# Reading a nanobody's interface with a phosphate transport regulator

The starting design is a 112-residue nanobody lying against the helices of a phosphate transport regulator from unclassified Elusimicrobiota. All three binding loops (CDR1, CDR2 and CDR3) touch the target, as does part of the framework. Every structure and binding outcome here is computed, not measured.

Target sequence: MAFNFMPKEEKFFDFLTQQALNLTRAAEYFKAAVKDGVLDEAEVKKMRDLEHEGDTLAHEITDMLNRTFITPIDREDIYALANSLDDVLDLLNAMANRIKLYKIKPNDEYFAQFIDLLDQSAASLAKAVEHLHDTKRARRVLDHCIEVNRLENLGDAVREKAISHLFENEKDPMAVIKWKEIYETAEGALDKCEHVAKLIESILVKHG

Starting nanobody: EVQLVESGGGLVQAGGSLRLSCVASGIISSSAALAWYRQPPGNERDWVATIYLGLTLYADSVKGRFTVSRDNAKNTLYLQMNSLEPEDTATYYCWDTKNDIWGQGTLVTVSS

Co-folded model of the target and the binder:
């Protein structure tokens, strides 16, 4: 029998790793779309498809938790990590939908910087999650969690510059409202990445 | 594949200055966030500084003394270290977090 010879504990970490890798794919795709200045129906649909893949993975983790008596780490931590990874992806999808809804071009310098930072944060989160079950790699996991925090701090600085520039240079009040909301959502996604990193750090302390 | 090579370490007297370089041998995005870390003898690695598109962050212990900078044309990250103290003695590493690439480190020793 070849099916599901993986221990259930490996499957939890495998699903979490797949969630994190799906997030990296979404961030990379969104970054490319923003760089090209194209975020129309096709791009928004691709982002939604990636969000659906993330939802499926999160539901598989939940289903497995319901069927599993003994888990490799606290059940609450698995659930929190899966949900928080999905929340980041939801925020990316929300940004894409808002840009399309507001009919604005995603060629803004500061927005590109936010998405670039998100791409880098997603990559570090994926590295942290990938090695989470390996006690020999705990320092490497922690290094990535610390970096996600630093990327969020950079995001705070970008937000301050973006808001200042927007209020000083944009003459259309409706454009100010739209971009301010988009910048706040982008910064919120970086905050959520930091939250995921803090969950991972907590797991390392409890189980390392 | 990208490799990072630190250089510029050495022995310096307290109060002195040193400039570290980190050269990438492959393609690193001009917008990648790059960081300096250091590992004091017998201790864990500590974050020192990060640079992203001209934005800089510093650890409290080095603020006002260290300056991180980047030359995209030379594919090089710099750390200018001034007013060095014995506590700055460490192996200094650069890190490209997205690609998870560390340099091999360069030793800085600050004598009393």
């Amino acid at each position: 029998m070849a099916f599901n010879f993986m221990p259930k504990e490996e499957k939890f970490f495998d699903f979490l790793t797949q969630q994190a890798l799906n997030l990296t794919r979404a961030a990379e795709y969104f970054k490319a779309a923003v760089k090209d200045g194209v975020l129309d129906e096709a791009e928004v649909k691709k982002m939604r498809d990636l969000e659906h893949e993330g939802d499926t993975l999160a539901h598989e983790i939940t289903d497995m938790l319901n069927r599993t008596f003994i888990t490799p780490i606290d059940r609450e931590d698995i659930y929190a990590l899966a949900n928080s990874l999905d929340d980041v992806l939801d925020l990316l999808n929300a940004m894409a939908n808002r840009i399309k809804l507001y009919k604005i071009k995603p060629n803004d310098e500061y927005f590109a910087q936010f998405i670039d930072l998100l791409d880098q944060s997603a990559a570090s989160l994926a590295k942290a999650v990938e090695h989470l079950h390996d006690t020999k790699r705990a320092r490497r996991v922690l290094d990535h969690c610390i970096e996600v925090n630093r990327l969020e701090n950079l995001g705070d600085a970008v937000r301050e510059k973006a808001i200042s520039h927007l209020f000083e240079n944009e003459k259309d009040p409706m454009a100010v409202i739209k971009w301010k909301e988009i910048y706040e959502t982008a910064e919120g996604a970086l905050d959520k990445c930091e939250h995921v990193a803090k969950l991972i750090e907590s797991i390392l302390v409890k189980h390392g | 594949e990208v490799q990072l090579v630190e250089s510029g370490g050495g022995l310096v007297q307290a109060g002195g200055s040193l400039r570290l370089s980190c050269v990438a041998s492959g393609i690193i995005s001009s917008s990648a966030a790059l960081a300096w870390y250091r590992q004091p003898p017998g201790n864990e690695r500590d974050w020192v500084a990060t640079i992203y598109l001209g934005l800089t962050l510093y650890a409290d212990s080095v603020k006002g003394r260290f300056t991180v900078s980047r030359d995209n044309a030379k594919n090089t990250l710099y750390l200018q270290m001034n007013s060095l103290e014995p506590e700055d003695t460490a192996t200094y590493y650069c890190w490209d977090t997205k690609n998870d690439i560390w340099g091999q480190g360069t030793l800085v020793t600050v004598s009393s």

Numbering runs sequentially along each chain and follows no antibody scheme. Swaps are always in the nanobody, and the residues they contact are the target's. Each mutant is made from, and compared with, the working design, meaning the best so far.

## 1. What do A33G, Y52F, L57F and K98V do together?

The A33 backbone hydrogen-bonds to target Q120, Y52 bonds to Q113 and D116, L57 rests on N153 and L154, and K98 forms a salt bridge with D119. Predicted affinity is much lower, and no reliable pose emerges. Losing the tyrosine hydroxyl and lysine charge may matter, but neither is isolated.

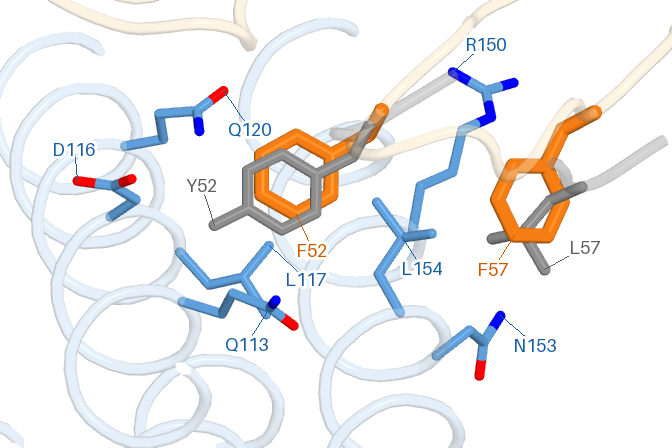
Y52F and L57F near target Q113, D116 and L154, with old side chains gray, new ones orange and target residues blue. In every panel, a dashed line is a polar contact in that particular model; a bond that most other predictions lack is treated as absent in the text.

## 2. How does Y52G fare?

In CDR2, Y52 hydrogen-bonds to target D116 and the Q113 backbone while lying against D116, L117 and L154. The swap is predicted to be very damaging, leaving the pose uncertain. Glycine has no side chain and probably leaves the two leucines uncovered.

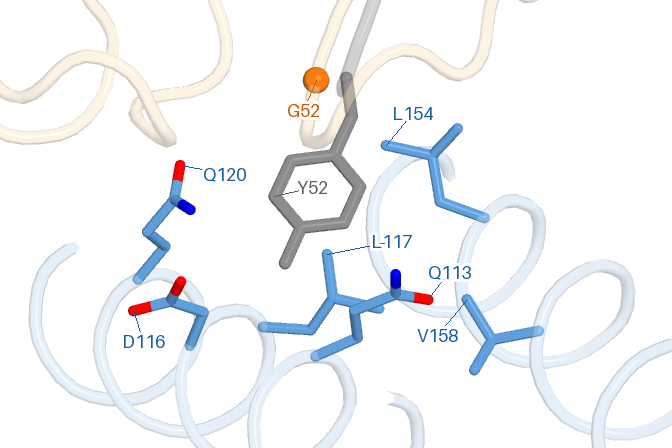
Y52G beside target D116, L117 and L154.

## 3. What follows from D100N?

In CDR3, D100 makes a salt bridge with target R140 and a hydrogen bond with H144. The modelled interaction gets weaker, with no dependable placement. Asparagine is similar in size but neutral, suggesting that the negative charge matters.

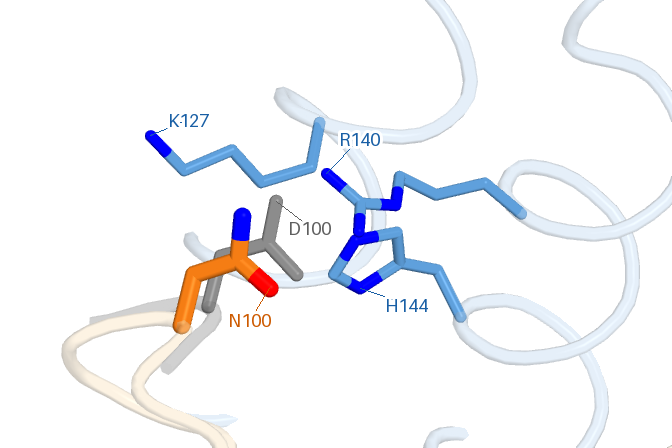
D100N beside target K127, R140 and H144.

## 4. What happens with Y52N?

A small amide replaces the ring that spans target D116, L117 and L154. This mutant is less likely to bind, by the model, and its contacts are unresolved. The setback is milder than with glycine, perhaps because asparagine fills some of the space.

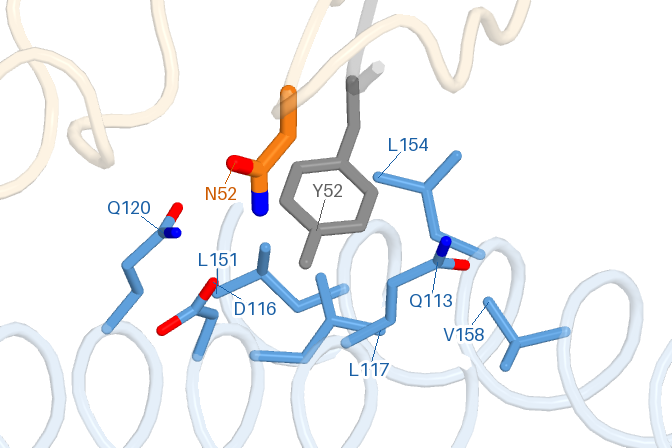
Y52N near target D116, L117 and L154.

## 5. What is the effect of D100W?

Tryptophan replaces the aspartate paired with target R140 and H144. Predicted affinity drops sharply, and the nanobody cannot be placed reliably. As with asparagine the charge disappears, and the added bulk may also crowd the site.

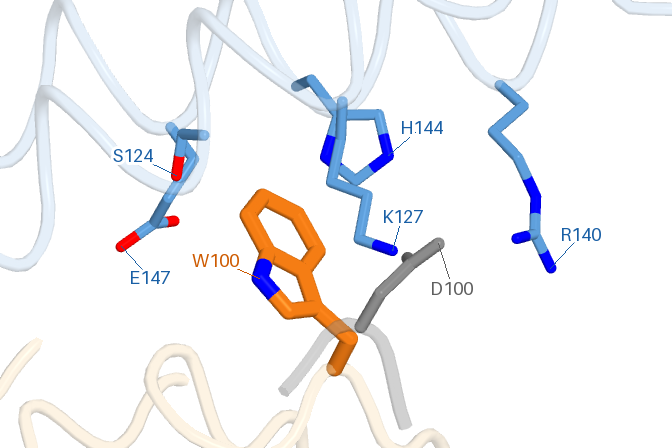
D100W among target K127, R140 and H144.

## 6. How do S31N, A32Y, Y52H and W95K combine?

S31 hydrogen-bonds to target D116 and Q120, A32 grazes Q120, Y52 covers L117 and L154, and W95 lies across D143, H144 and E147. The modelled interaction gets much weaker, without a trustworthy pose. Replacing two large aromatics may cost packing, though no single swap can be blamed.

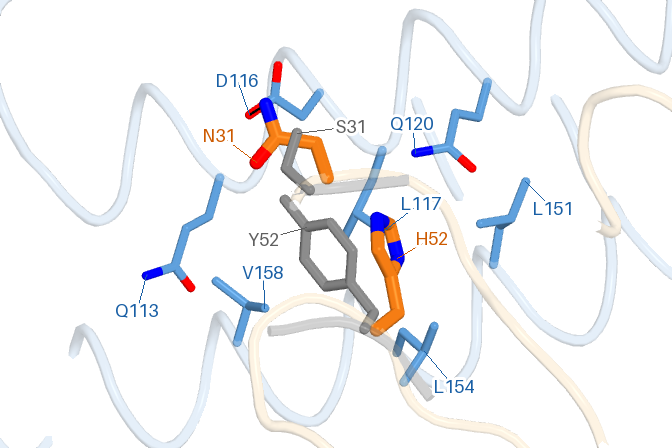
Y52H and S31N near target D116, L117 and Q120.

## 7. What does L53Y change?

L53, in CDR2, leans on target Q113. The swap is predicted to be highly damaging. With no clear pose to inspect, a poor fit for the larger, stiffer ring is only a possibility.

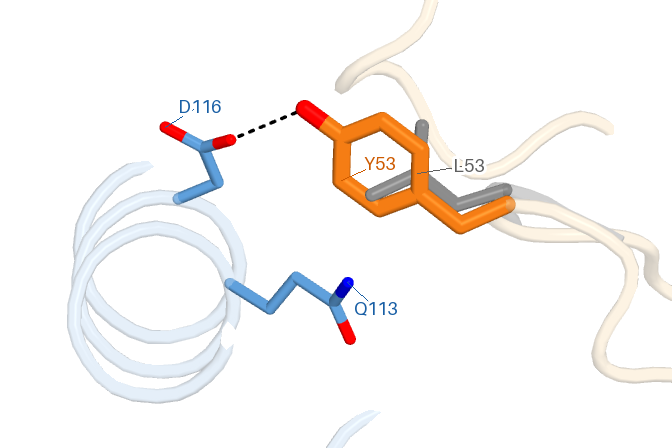
L53Y beside target Q113 and D116.

## 8. Where does G54S lead?

G54, also in CDR2, has no consistent target contact. Predicted affinity is higher, and this mutant becomes the working design. Serine only brushes K161, which hardly explains the gain; it might instead restrain a loop that glycine leaves flexible.

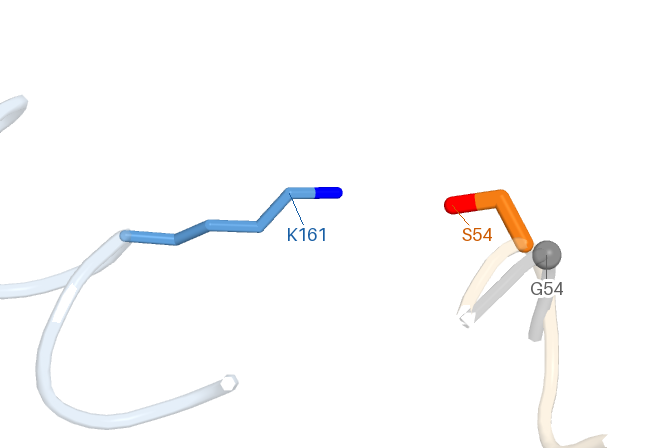
G54S near target K161.

## 9. What comes of S31V, A32P, L53I and W95Q?

S31 bonds to target D116 and Q120, A32 skims Q120, L53 meets Q113, and W95 covers D143, H144 and E147. By the model, binding is far less likely, and the pose is unsettled. Proline could distort CDR1 and glutamine offers less surface than tryptophan, but their effects cannot be separated.

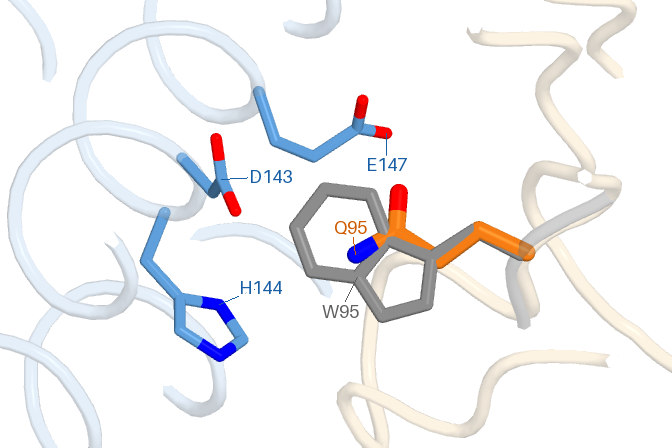
W95Q, laid onto the earlier design's pose, with target D143, H144 and E147.

## 10. What do Y52L, L57N, T97L and N99S do together?

Y52 bonds to target Q113 and D116, L57 contacts R150, N153 and L154, T97 hydrogen-bonds to E147, and N99 lacks a steady partner. The combination is predicted to be advantageous, and all four swaps are carried forward.

L52 now rests on D116 and L117, N57 on L154 and L97 on E147, while S99 just reaches K127. Nanobody Y37 gains a hydrogen bond to E147, and A33 settles against Q120. Nanobody S31 trades its bonds to D116 and Q120 for one to target K31, and L53 leaves Q113. The interface may be seating better overall, with no swap individually credited.

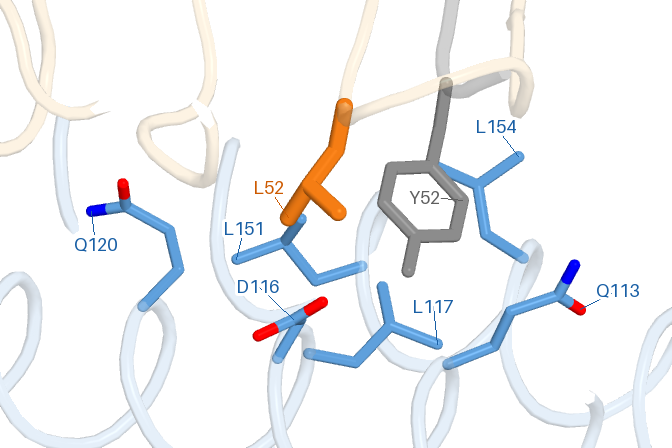
Y52L among target D116, L117 and Q120.

## 11. How do S31K, T50Y, T56Y and D100Q fare?

S31 hydrogen-bonds to target K31 and T50 to E147, while T56 grazes L154 and D100 pairs with R140. Predicted affinity is far lower, with no convincing pose. Possible causes include a lysine facing another lysine, crowding at position 50 and the lost salt bridge.

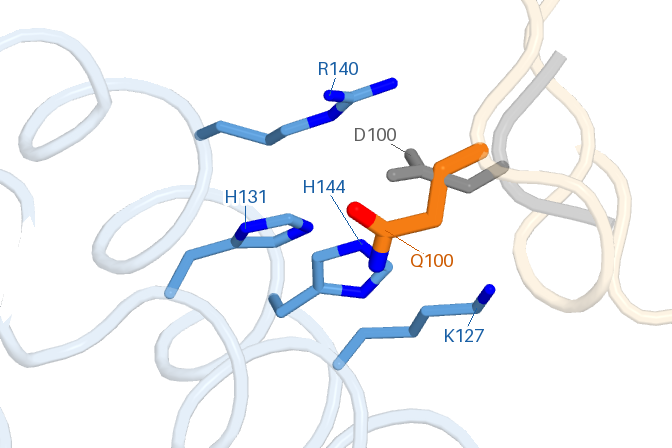
D100Q, overlaid on the earlier pose, with target K127, R140 and H144.

## 12. What happens with L55W?

In CDR2, L55 nestles among target Q113, L117, L154 and V158. The modelled interaction weakens greatly, and new contacts cannot be assigned. This largely nonpolar patch suits leucine but may lack room for tryptophan.

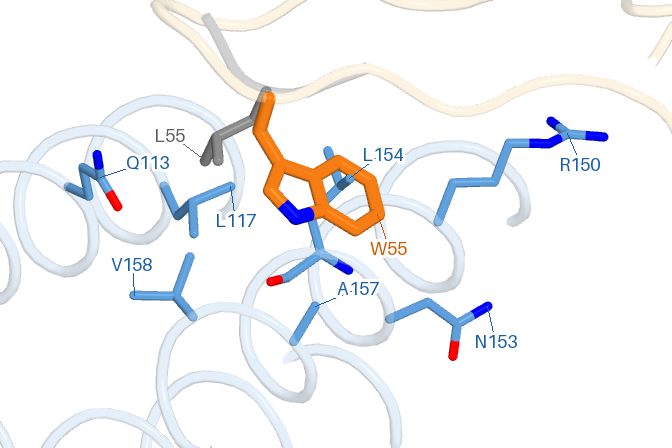
L55W, placed on the earlier pose, near target L117, L154 and V158.

## 13. What is the effect of A32S?

A32, in CDR1, makes only glancing contact with target Q120. Predicted affinity is much higher, so A32S joins the working design. Serine touches Q120 just as lightly, while nanobody S31 loses its bond to target K31 and L55 parts from V158. These contacts do not explain the gain, though the hydroxyl might favor a useful loop shape.

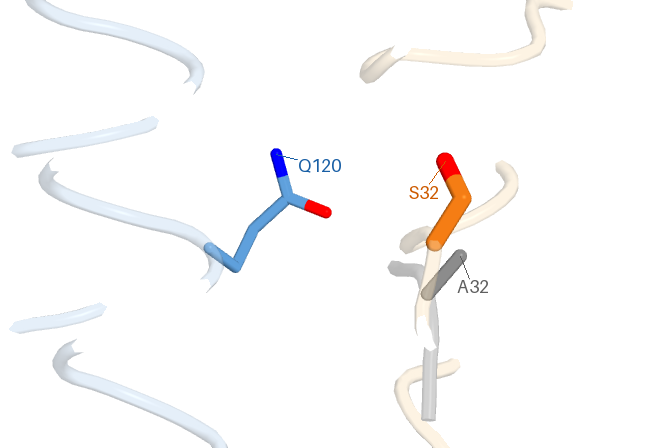
A32S beside target Q120.

## 14. What follows from L52Y?

This restores the original tyrosine where L52 lies against target D116, L117 and Q120. It is predicted to be strongly damaging, so leucine stays.

Tyrosine contacts Q113, D116 and L117 and regains its hydrogen bond to D116. The nanobody's S31 backbone bonds to Q120 again, and its Y37 and W47 gain packing. However, A33 no longer presses on Q120, L53 leaves D116, and Y37 loses a hydrogen bond to R150. In this setting, the ring seems to win local contacts at the expense of the wider fit.

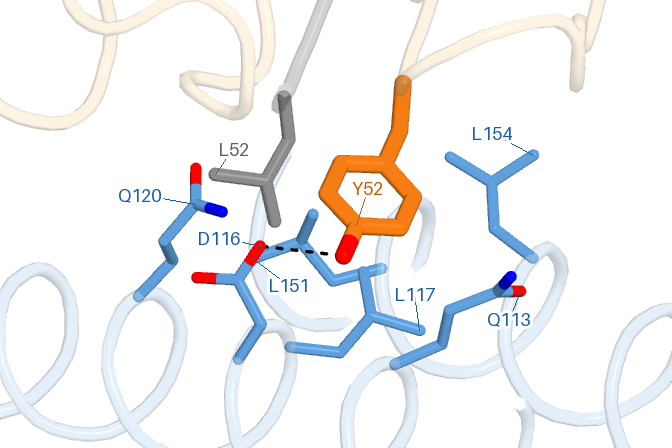
L52Y among target Q113, D116, L117 and Q120.

## 15. What does S99V change?

S99, in CDR3, lightly touches target K127. The mutant is less likely to bind, by the model. Valine remains peripheral, but nanobody L52 and L97 both lose contact with Q120. Nanobody L55 regains V158 and S31 bonds to target K31, which also comes close to the like-charged K98. Poorer packing around Q120 and charge repulsion may outweigh the recovered contacts.

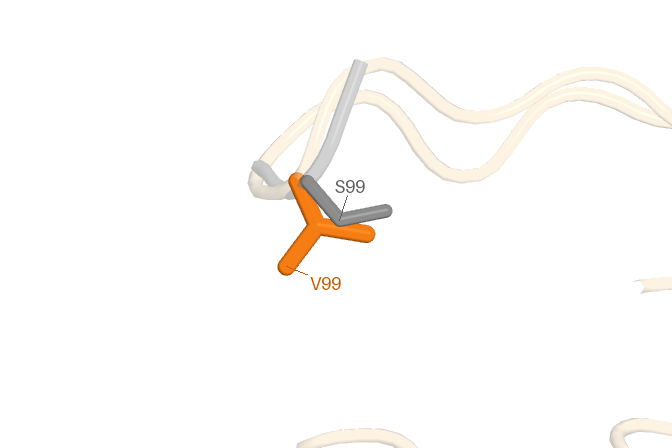
S99V, with no target residue near enough to draw.

## 16. Where does L55Y lead?

L55 now rests on target Q113 and L117. Predicted affinity falls steeply, and the pose is uncertain. Together with the tryptophan result, this suggests that large aromatics fit poorly here.

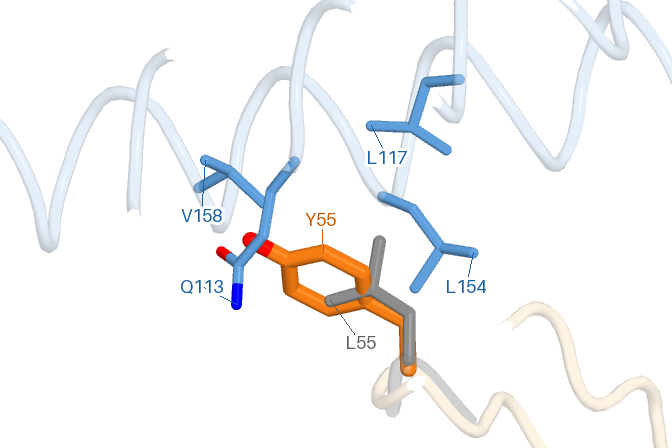
L55Y, overlaid on the earlier pose, near target Q113, L117 and L154.

## 17. How does T50K fare?

T50, in CDR2, hydrogen-bonds to target E147. The modelled interaction gets much weaker, with no reliable arrangement. Lysine could in principle pair with glutamate, but it may be too long for this spot, and nearby target R150 could repel it.

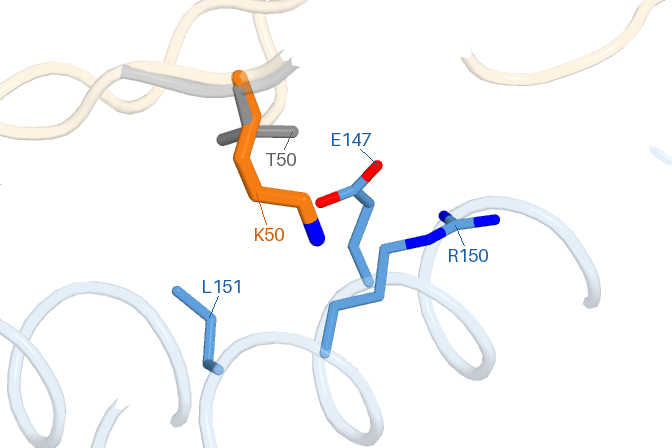
T50K, laid onto the earlier pose, with target E147, R150 and L151.

## 18. What comes of L52R, N57E, K98Y and S99E?

L52 contacts target D116, L117 and Q120, N57 meets L154, K98 pairs with D119, and S99 brushes K127. The set is predicted to be severely damaging and yields no clear pose. Placing charges against leucines and removing a salt bridge are plausible costs, neither tested alone.

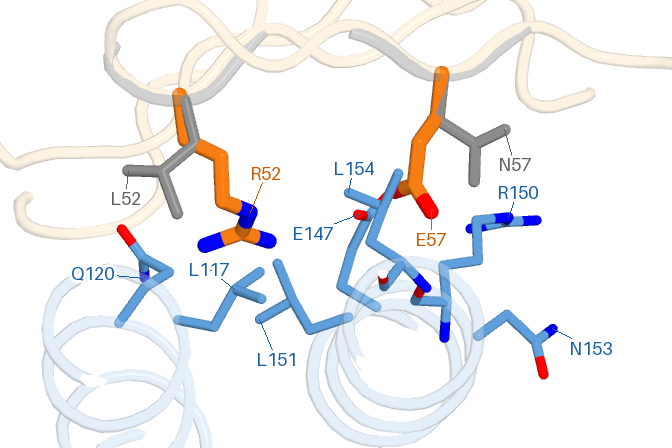
L52R and N57E, placed on the earlier pose, near target L117, Q120 and L154.

## Which design comes out on top?

The mutant from trial 13 does, carrying A32S, Y52L, G54S, L57N, T97L and N99S. Its predicted affinity is much higher than the starting design's, and its interface is modelled with confidence.

Final nanobody: EVQLVESGGGLVQAGGSLRLSCVASGIISSSSALAWYRQPPGNERDWVATILLSLTNYADSVKGRFTVSRDNAKNTLYLQMNSLEPEDTATYYCWDLKSDIWGQGTLVTVSS

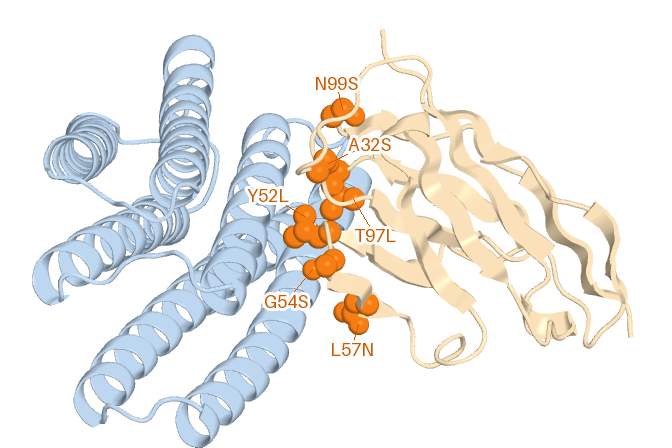
The final complex, with the target pale blue, the nanobody pale orange and side chains that differ from the start as orange spheres.

## What does this target want from a binder?

The predictions favor medium-sized nonpolar side chains in CDR2, where L52, L53 and L55 cover target Q113, D116, L117 and Q120. Nanobody W95 supplies a broad ring over D143, H144 and E147, and L97 spans Q120 and E147, though neither is tested alone.

Polar partners complete the modelled interface. Nanobody T50 and Y37 offer hydroxyl-bearing side chains near target E147, and the A33 backbone bonds to Q120. Salt bridges join nanobody D100, K98, E44 and R45 to target R140, D119, R139 and D143, respectively, with single swaps supporting the need for an acid at 100. At the edges, the model prefers serine at 32, 54 and 99 despite minimal contact.

The predictions argue against large aromatics at 53 and 55, lysine at 50, a neutral residue at 100, and either emptying position 52 or returning it to tyrosine in the final design.